Student: How does the starting minibinder sit on its target, a DNA-binding MerR transcriptional regulator from Actinomycetes?

Target: MKSIGEVAGQFGLPAHVLRYWEAEGLLAPARAGDRRRYTDADVHRVAAILVAKEAGFGLADIRTMLAARSTSARHEVTVRHREMLLVRIARAQAALDMIEGECPHDDIMTCPRFQGLLADRLRSSPVPGPDRRSPDQTAEGASGAGGAHAPT

Starting binder: PSNSEAFKEANPDYAAADDDDDGDEGAQRDIYFAIRYYAAQGELEDTEGRFERMAEEDPATLRPLLEDLLKDHPGNPILRYFLARARAA

Backbone model:
């Protein structure tokens, strides 16, 4: 078993983040007195949270997937993230093609794959997809309504 | 350095609070510093569920937290939304 400090050090996380994940229902390490004791299963759960975050899942969705009580709840999370993952794959492939010299253009700014990446970035906000925004992000255009709630 | 180490260097009060205190004391402090960590990483969507619960249950604590975060992240739409909710409560 590991202490919270050992787990935090292993993954390069602040200990406050591990305690926050516990408070948010993602972790439930046992206690020996007032000290947290992480089993191998708890450590693997920390790793799983990090892998899912790297895949672009938010903590609420990660909690839903890890606690799944129905396949429909996991399915909805997966559907929301599938489109985002496909876009990330396409962008990564285009970047790889440019790096490997598969792009025939001398100037990267004329490469159609790179221009596609720029166009996608200019359309996309770093904010998560519309269904993961808080309801109030639409309140800035409360009368405008438009595509802020468009299904993805 | 790791994201954790870089954040601690830039935020010395957080580094002091993040010593290996393994007890449950200071749960609000733990939440506050985790939220500051996520704000620094550009990952505030990870904290929206917590903000939602605080807006319902403890808007008086949420308000100064959001005001402090907005000093470093002005214009962040998540922070502005929840600040408006906390002020309306």
């Amino acid at each position: 078993m590991k202490s919270i400090g050992e787990v935090a050090g292993q993954f390069g996380l602040p200990a406050h983040v591990l305690r926050y994940w516990e408070a948010e229902g993602l972790l439930a390490p046992a206690r020996a007195g007032d000290r947290r004791r992480y089993t191998d299963a708890d450590v693997h759960r920390v790793a799983a949270i990090l892998v899912a975050k790297e895949a672009g899942f938010g903590l609420a969705d990660i909690r839903t997937m890890l606690a799944a009580r129905s396949t429909s709840a996991r399915h909805e999370v997966t559907v929301r993230h599938r489109e985002m993952l496909l876009v990330r794959i396409a962008r990564a492939q285009a970047a790889l093609d440019m790096i490997e010299g598969e792009c025939p253009h001398d100037d990267i700014m004329t490469c159609p794959r790179f221009q596609g990446l720029l166009a996608d970035r200019l359309r996309s906000s770093p904010v998560p997809g519309p269904d993961r925004r808080s309801p109030d992000q639409t309140a800035e255009g409360a009368s405008g309504a438009g595509g802020a709630h468009a299904p993805t | 350095p790791s994201n954790s180490e870089a954040f601690k260097e830039a935020n010395p009060d957080y580094a002091a609070a993040d010593d290996d205190d393994d007890g449950d004391e200071g749960a609000q402090r733990d939440i506050y510093f985790a939220i500051r960590y996520y704000a620094a990483q550009g990952e505030l969507e990870d904290t929206e569920g917590r903000f939602e619960r605080m807006a319902e249950e403890d808007p008086a604590t949420l308000r100064p937290l959001l005001e402090d975060l907005l000093k470093d992240h002005p214009g962040n739409p998540i922070l502005r939304y929840f600040l408006a909710r906390a002020r309306a409560a």

Tutor: Its second helix lies across the target's Pro14, His16, Val17 and Tyr20, while the third reaches target Glu24, Lys53 and Leu59. All structures and binding outcomes here are computed, not measured. Each variant mutates the template, the best binder so far.

Student: Binder Ala34 rests against target Tyr20. What about methionine in place of Ala34?

Tutor: Predicted affinity is lower, and no reliable pose emerges. The longer side chain may not fit.

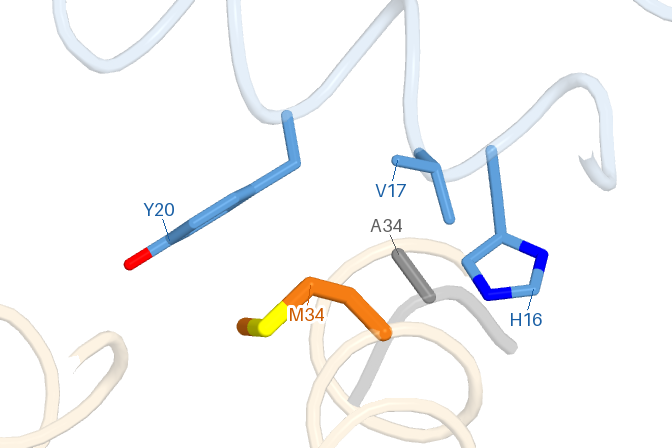
Methionine (new, orange) in place of Ala34 (old, gray), with target His16, Val17 and Tyr20 (blue). Dashes in these pictures mark polar contacts in a single prediction; some don't hold up in repeat predictions, and the text doesn't count them.

Student: And histidines in place of Tyr37 and Tyr38, with valine in place of Glu43? Tyr37 touches target Pro14 and Val17, Tyr38 meets Tyr20 and hydrogen-bonds to Trp21, and Glu43 pairs with Lys53.

Tutor: They are predicted to destabilize the complex greatly. The pose is uncertain, and no single mutation can be blamed.

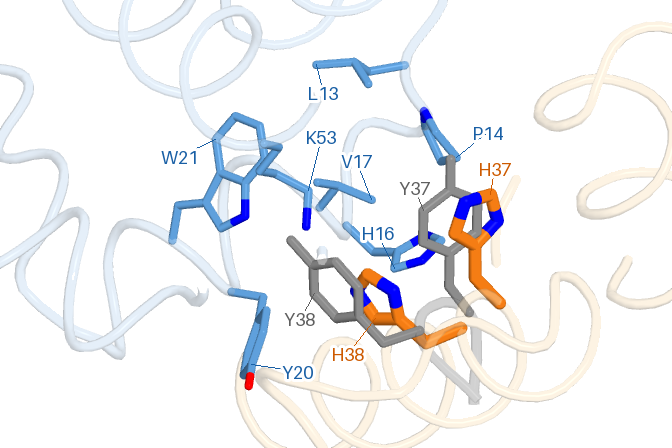
Histidines in place of Tyr37 and Tyr38, near target Pro14, Val17, Tyr20 and Trp21.

Student: What about glutamine in place of Asp30, which hydrogen-bonds to target His16 and salt-bridges to Arg19?

Tutor: Predicted affinity is essentially unchanged. The binder shifts, and glutamine simply rests against target Arg19, suggesting the salt bridge is dispensable.

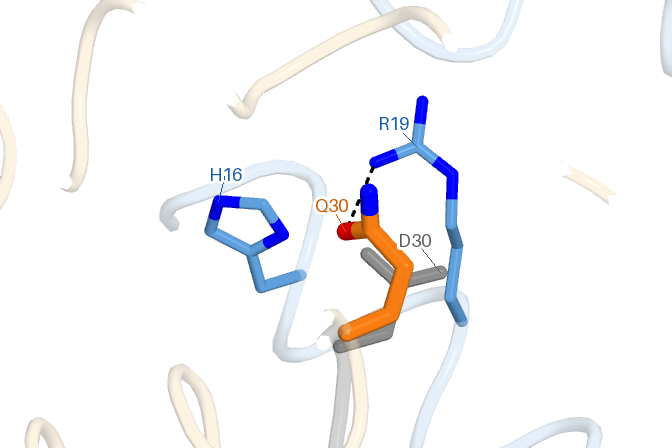
Glutamine in place of Asp30, with target His16 and Arg19.

Student: And serine in place of that same Asp30?

Tutor: Predicted affinity is higher, so this becomes the template. Serine keeps the hydrogen bond to target His16 and nestles against both it and Arg19. A small hydroxyl side chain probably allows bonding and close packing together.

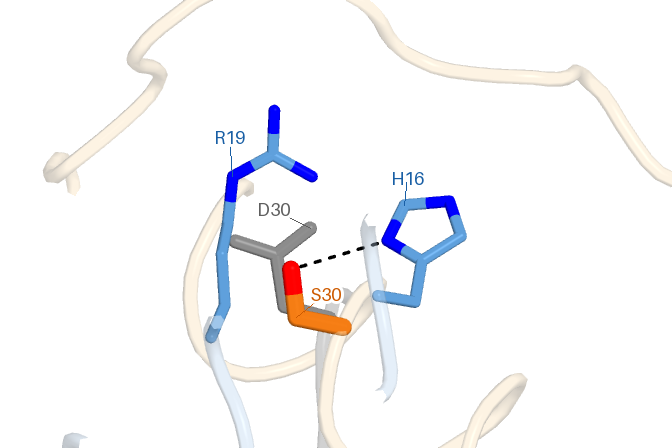
Serine in place of Asp30, with target His16 and Arg19.

Student: Consider arginine in place of Ile31, aspartate in place of Glu43 and tyrosine in place of Ala84. Ile31 touches target Tyr20, Glu43 pairs with target Lys53, and Ala84 has no regular partner.

Tutor: This variant has much lower predicted affinity and no dependable pose. Putting charge at a hydrophobic contact could contribute, but the mutations cannot be separated.

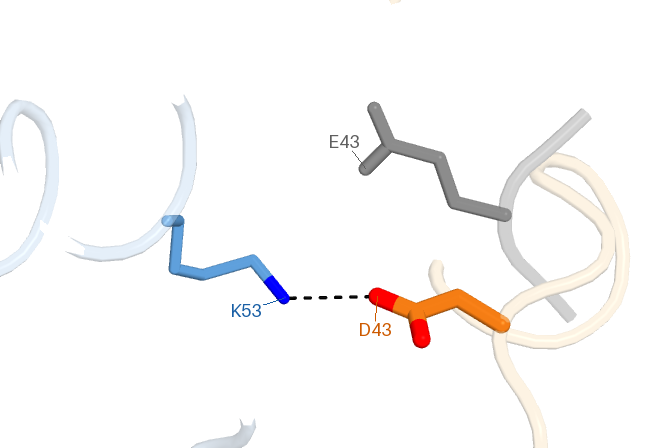
Aspartate in place of Glu43, with target Lys53.

Student: What of asparagine in place of Ser4, isoleucine in place of Tyr32 and glutamine in place of Glu43? Ser4 touches target Gly12 and Leu13, Tyr32 makes no lasting contact, and Glu43 bridges to target Lys53.

Tutor: Together they are predicted to stabilize the complex greatly, and all join the template. Asn4 and Ile32 have no consistent partners, and Gln43 only grazes target Lys53. In the shifted pose, binder Phe33 gains target Pro14, and binder Asp46 gains a backbone hydrogen bond to target Tyr20. Binder Tyr14 leaves target His16, and binder Arg53 escapes the like-charged target Arg63. This reseating may explain the gain.

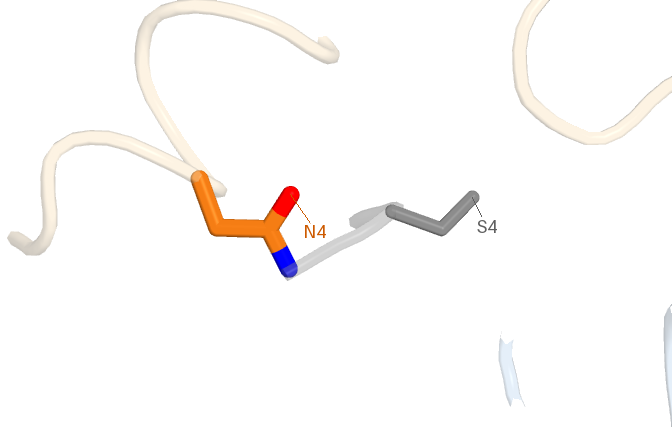
Asparagine in place of Ser4, with the old binder overlaid on the new pose and no target residue nearby.

Student: How about lysine in place of Arg29, which just brushes target His16?

Tutor: Predicted affinity holds about level, and the template stays. Lysine offers the same charge and faint contact.

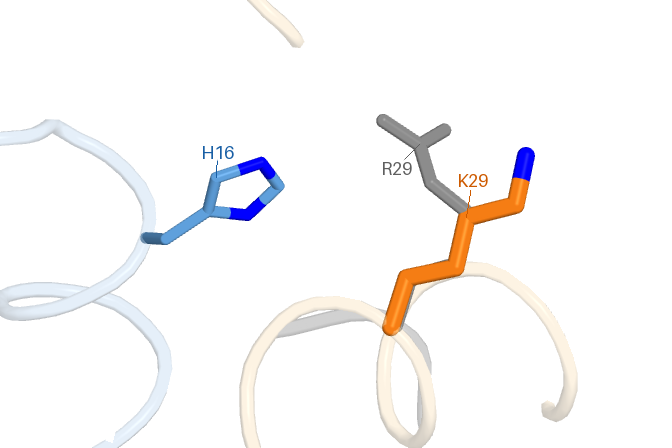
Lysine in place of Arg29, with target His16.

Student: Take glutamate in place of Asp18, glutamine in place of Phe33 and leucine in place of Phe82. Asp18 skims target Ile4 and Arg19, Phe33 covers target Pro14 and His16, and Phe82 lacks a stable contact.

Tutor: Predicted affinity is far lower. Glu18 reaches target Gly5, but Gln33 keeps only His16. Binder Tyr14 loses target Pro14, and binder Ser30 loses target His16. Loosening that patch is a plausible cause.

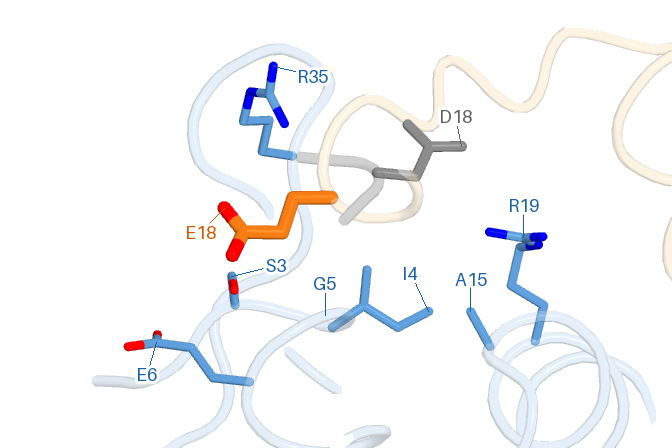
Glutamate in place of Asp18, near target Ile4, Gly5 and Arg19.

Student: And proline in place of Ala27, methionine in place of Phe33 and glutamate in place of Gln43? Ala27 has no regular partner, Phe33 covers that patch, and Gln43 grazes target Lys53.

Tutor: The combination is predicted to destabilize the complex. The salt bridge to target Lys53 returns, but Met33 misses target Pro14 and binder Ser30 loses its hydrogen bond. Those losses may outweigh the bridge.

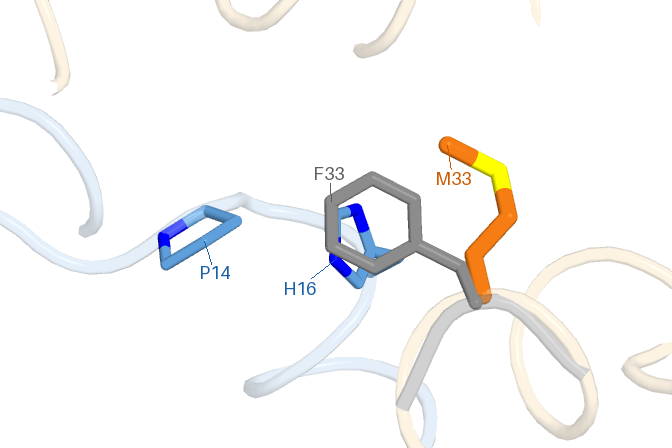
Methionine in place of Phe33, with target Pro14 and His16.

Student: What about leucine in place of Tyr14, tryptophan in place of Asp21 and threonine in place of Ile31? Tyr14 touches target Pro14, and Ile31 target Tyr20. Asp21 salt-bridges to target Arg31 and shares a backbone hydrogen bond with target Asp34.

Tutor: Much lower predicted affinity results. Leu14 merely brushes target His16, and Trp21 lies against target Asp34 with neither polar link. Thr31 retains target Tyr20. Weaker anchoring of the binder's loop may be responsible.

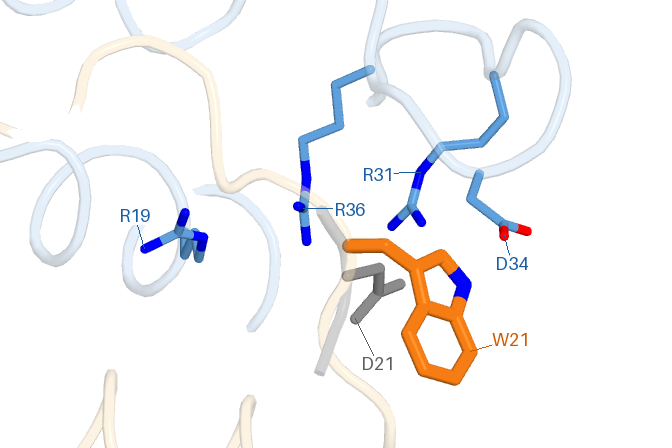
Tryptophan in place of Asp21, near target Arg31 and Asp34.

Student: Binder Asp46 bonds to target Tyr20, Lys53 and the backbone of Leu59. What does proline in place of Asp46 do?

Tutor: It is predicted to destabilize the complex severely. Proline touches target Leu59 but makes none of those bonds, presumably because it lacks both a carboxylate and a backbone NH.

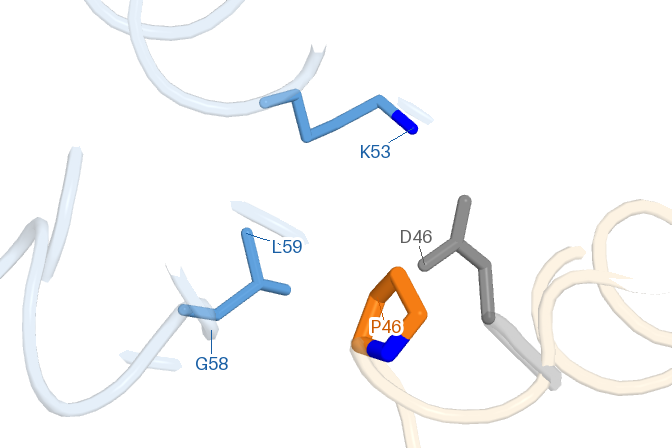
Proline in place of Asp46, with target Lys53, Gly58 and Leu59.

Student: Consider glutamine in place of Asp21, alanine in place of Phe33 and phenylalanine in place of Pro77. Asp21 holds target Arg31 and Asp34, Phe33 covers target Pro14 and His16, and Pro77 skims target Ala148 and His149.

Tutor: Here predicted affinity is lower. Phe77 finds target Pro135, but Gln21 only grazes target Arg19 and Arg36, Ala33 misses target Pro14, and binder Ser30 loses its hydrogen bond. The new contact apparently cannot compensate.

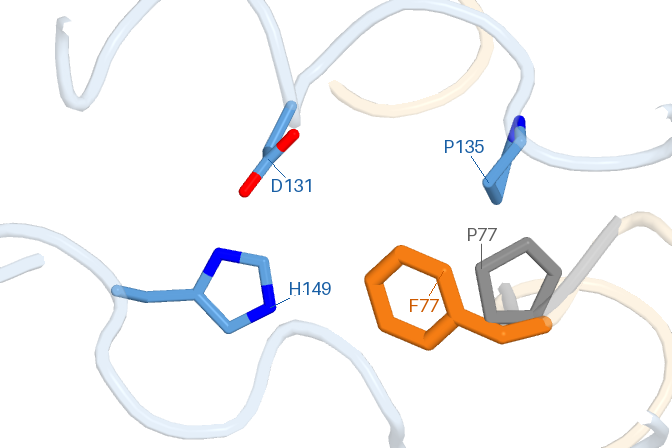
Phenylalanine in place of Pro77, near target Pro135 and His149, with the old binder overlaid on the new pose.

Student: And glutamine in place of Asp46, the partner of target Tyr20, Lys53 and Leu59?

Tutor: Predicted affinity is far lower, with no trustworthy pose. Taken with proline, this suggests the site needs aspartate's charge, its short reach, or both.

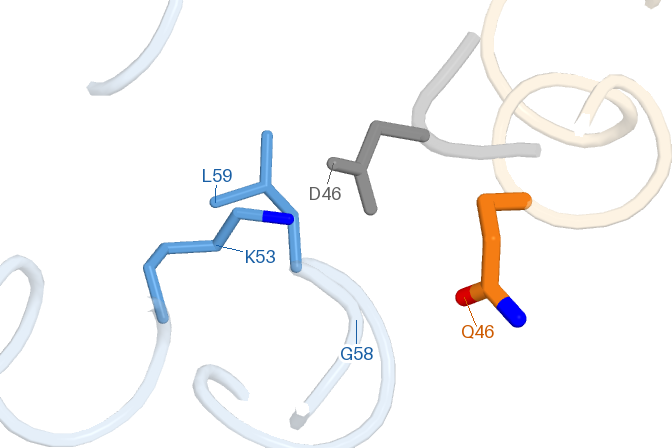
Glutamine in place of Asp46, overlaid on the template's pose, near target Lys53 and Leu59.

Student: What about tyrosine in place of Phe33, over target Pro14 and His16?

Tutor: That is predicted to destabilize the complex. The binder shifts, and tyrosine keeps only target His16. Every replacement here loses target Pro14, so a plain phenyl ring seems best at spanning both.

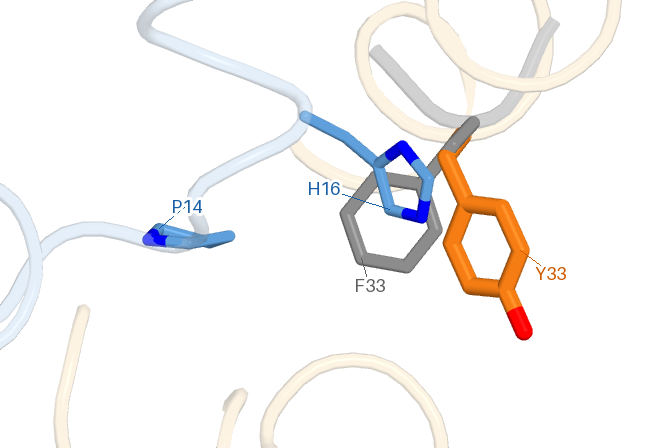
Tyrosine in place of Phe33, with target Pro14 and His16.

Student: And valine in place of Tyr37, which lies against target Pro14 and Val17?

Tutor: Its predicted affinity is much lower. Valine keeps both contacts, but binder Phe33 loses target Pro14, and binder Tyr38 loses target Leu59. Perhaps the binder moves to seat the shorter side chain, at its neighbors' expense.

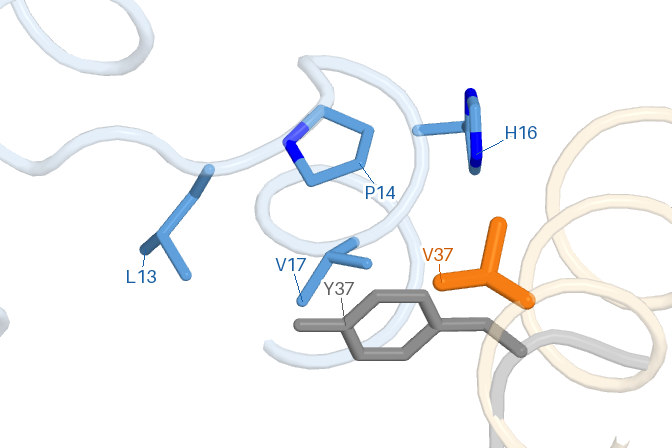
Valine in place of Tyr37, near target Pro14 and Val17.

Student: How about isoleucine in place of Ser30, which hydrogen-bonds to target His16 and touches Arg19?

Tutor: It is predicted to destabilize the complex strongly. Isoleucine touches both without the hydrogen bond. Binder Asn4 and Tyr14 gain contacts, but Phe33 loses target Pro14. Since glutamine was tolerated without that bond in the starting design, branched, nonpolar bulk may be the problem.

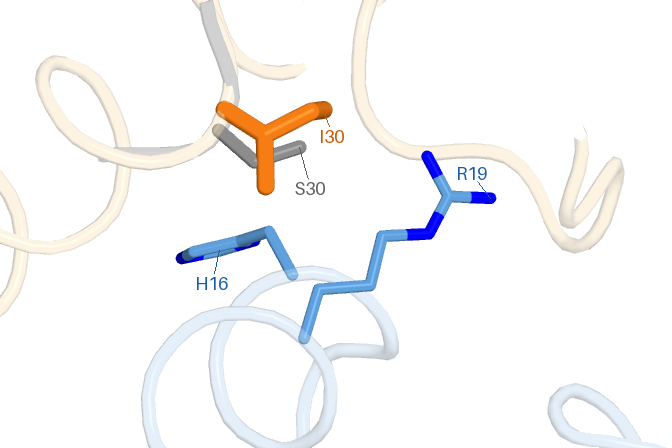
Isoleucine in place of Ser30, near target His16 and Arg19, with the old binder overlaid on the new pose.

Student: Take tyrosine in place of Asp13, leucine in place of Ile31 and histidine in place of Arg53. Asp13 brushes target His16, Ile31 touches target Tyr20, and Arg53 salt-bridges to target Glu24.

Tutor: Predicted affinity is far lower. Shorter, mostly neutral histidine might forfeit the bridge, but without a reliable pose the cause stays open.

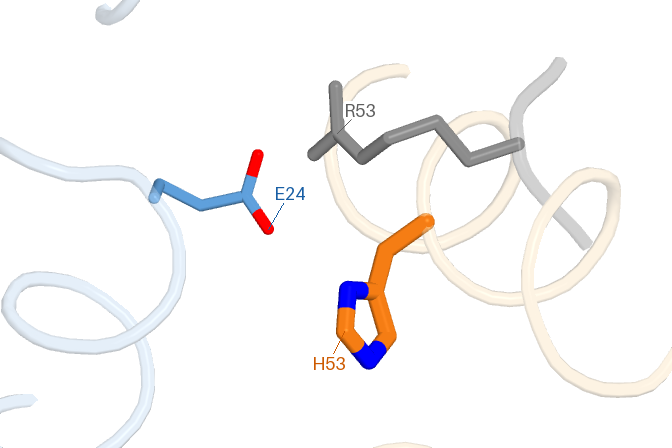
Histidine in place of Arg53, overlaid on the template's pose, with target Glu24.

Student: Which design comes out best overall?

Tutor: The one with serine in place of Asp30, asparagine in place of Ser4, isoleucine in place of Tyr32 and glutamine in place of Glu43. Its predicted affinity is far higher than the starting design's, and its interface is confidently modelled.

Final binder: PSNNEAFKEANPDYAAADDDDDGDEGAQRSIIFAIRYYAAQGQLEDTEGRFERMAEEDPATLRPLLEDLLKDHPGNPILRYFLARARAA

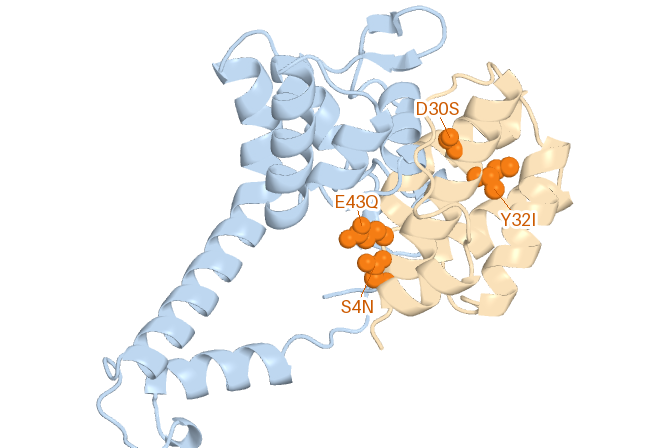
The final complex, with the target pale blue, the binder pale orange and the mutated side chains as orange spheres.

Student: So what does this target want from a binder?

Tutor: The predictions favor aromatic packing flanked by polar anchors. Binder Tyr14, Phe33 and Tyr37 cover the target's Pro14, His16 and Val17 patch, with small, polar Ser30 alongside. Binder Ile31, compact Ala34 and Tyr38 surround target Tyr20, and Tyr38 hydrogen-bonds to target Trp21.

Among the anchors, binder Asp46, facing target Lys53 and Leu59, has the clearest support. Acidic binder Asp20 and Asp21 meet target Arg35 and Arg31, while basic binder Arg50 and Arg53 meet target Glu24.

The predictions argue against branched, nonpolar bulk at binder position 30, a long side chain at 34, a small one at 37, and replacing Phe33 or Asp46. Not every salt bridge needs keeping: the favored design does without those at positions 30 and 43.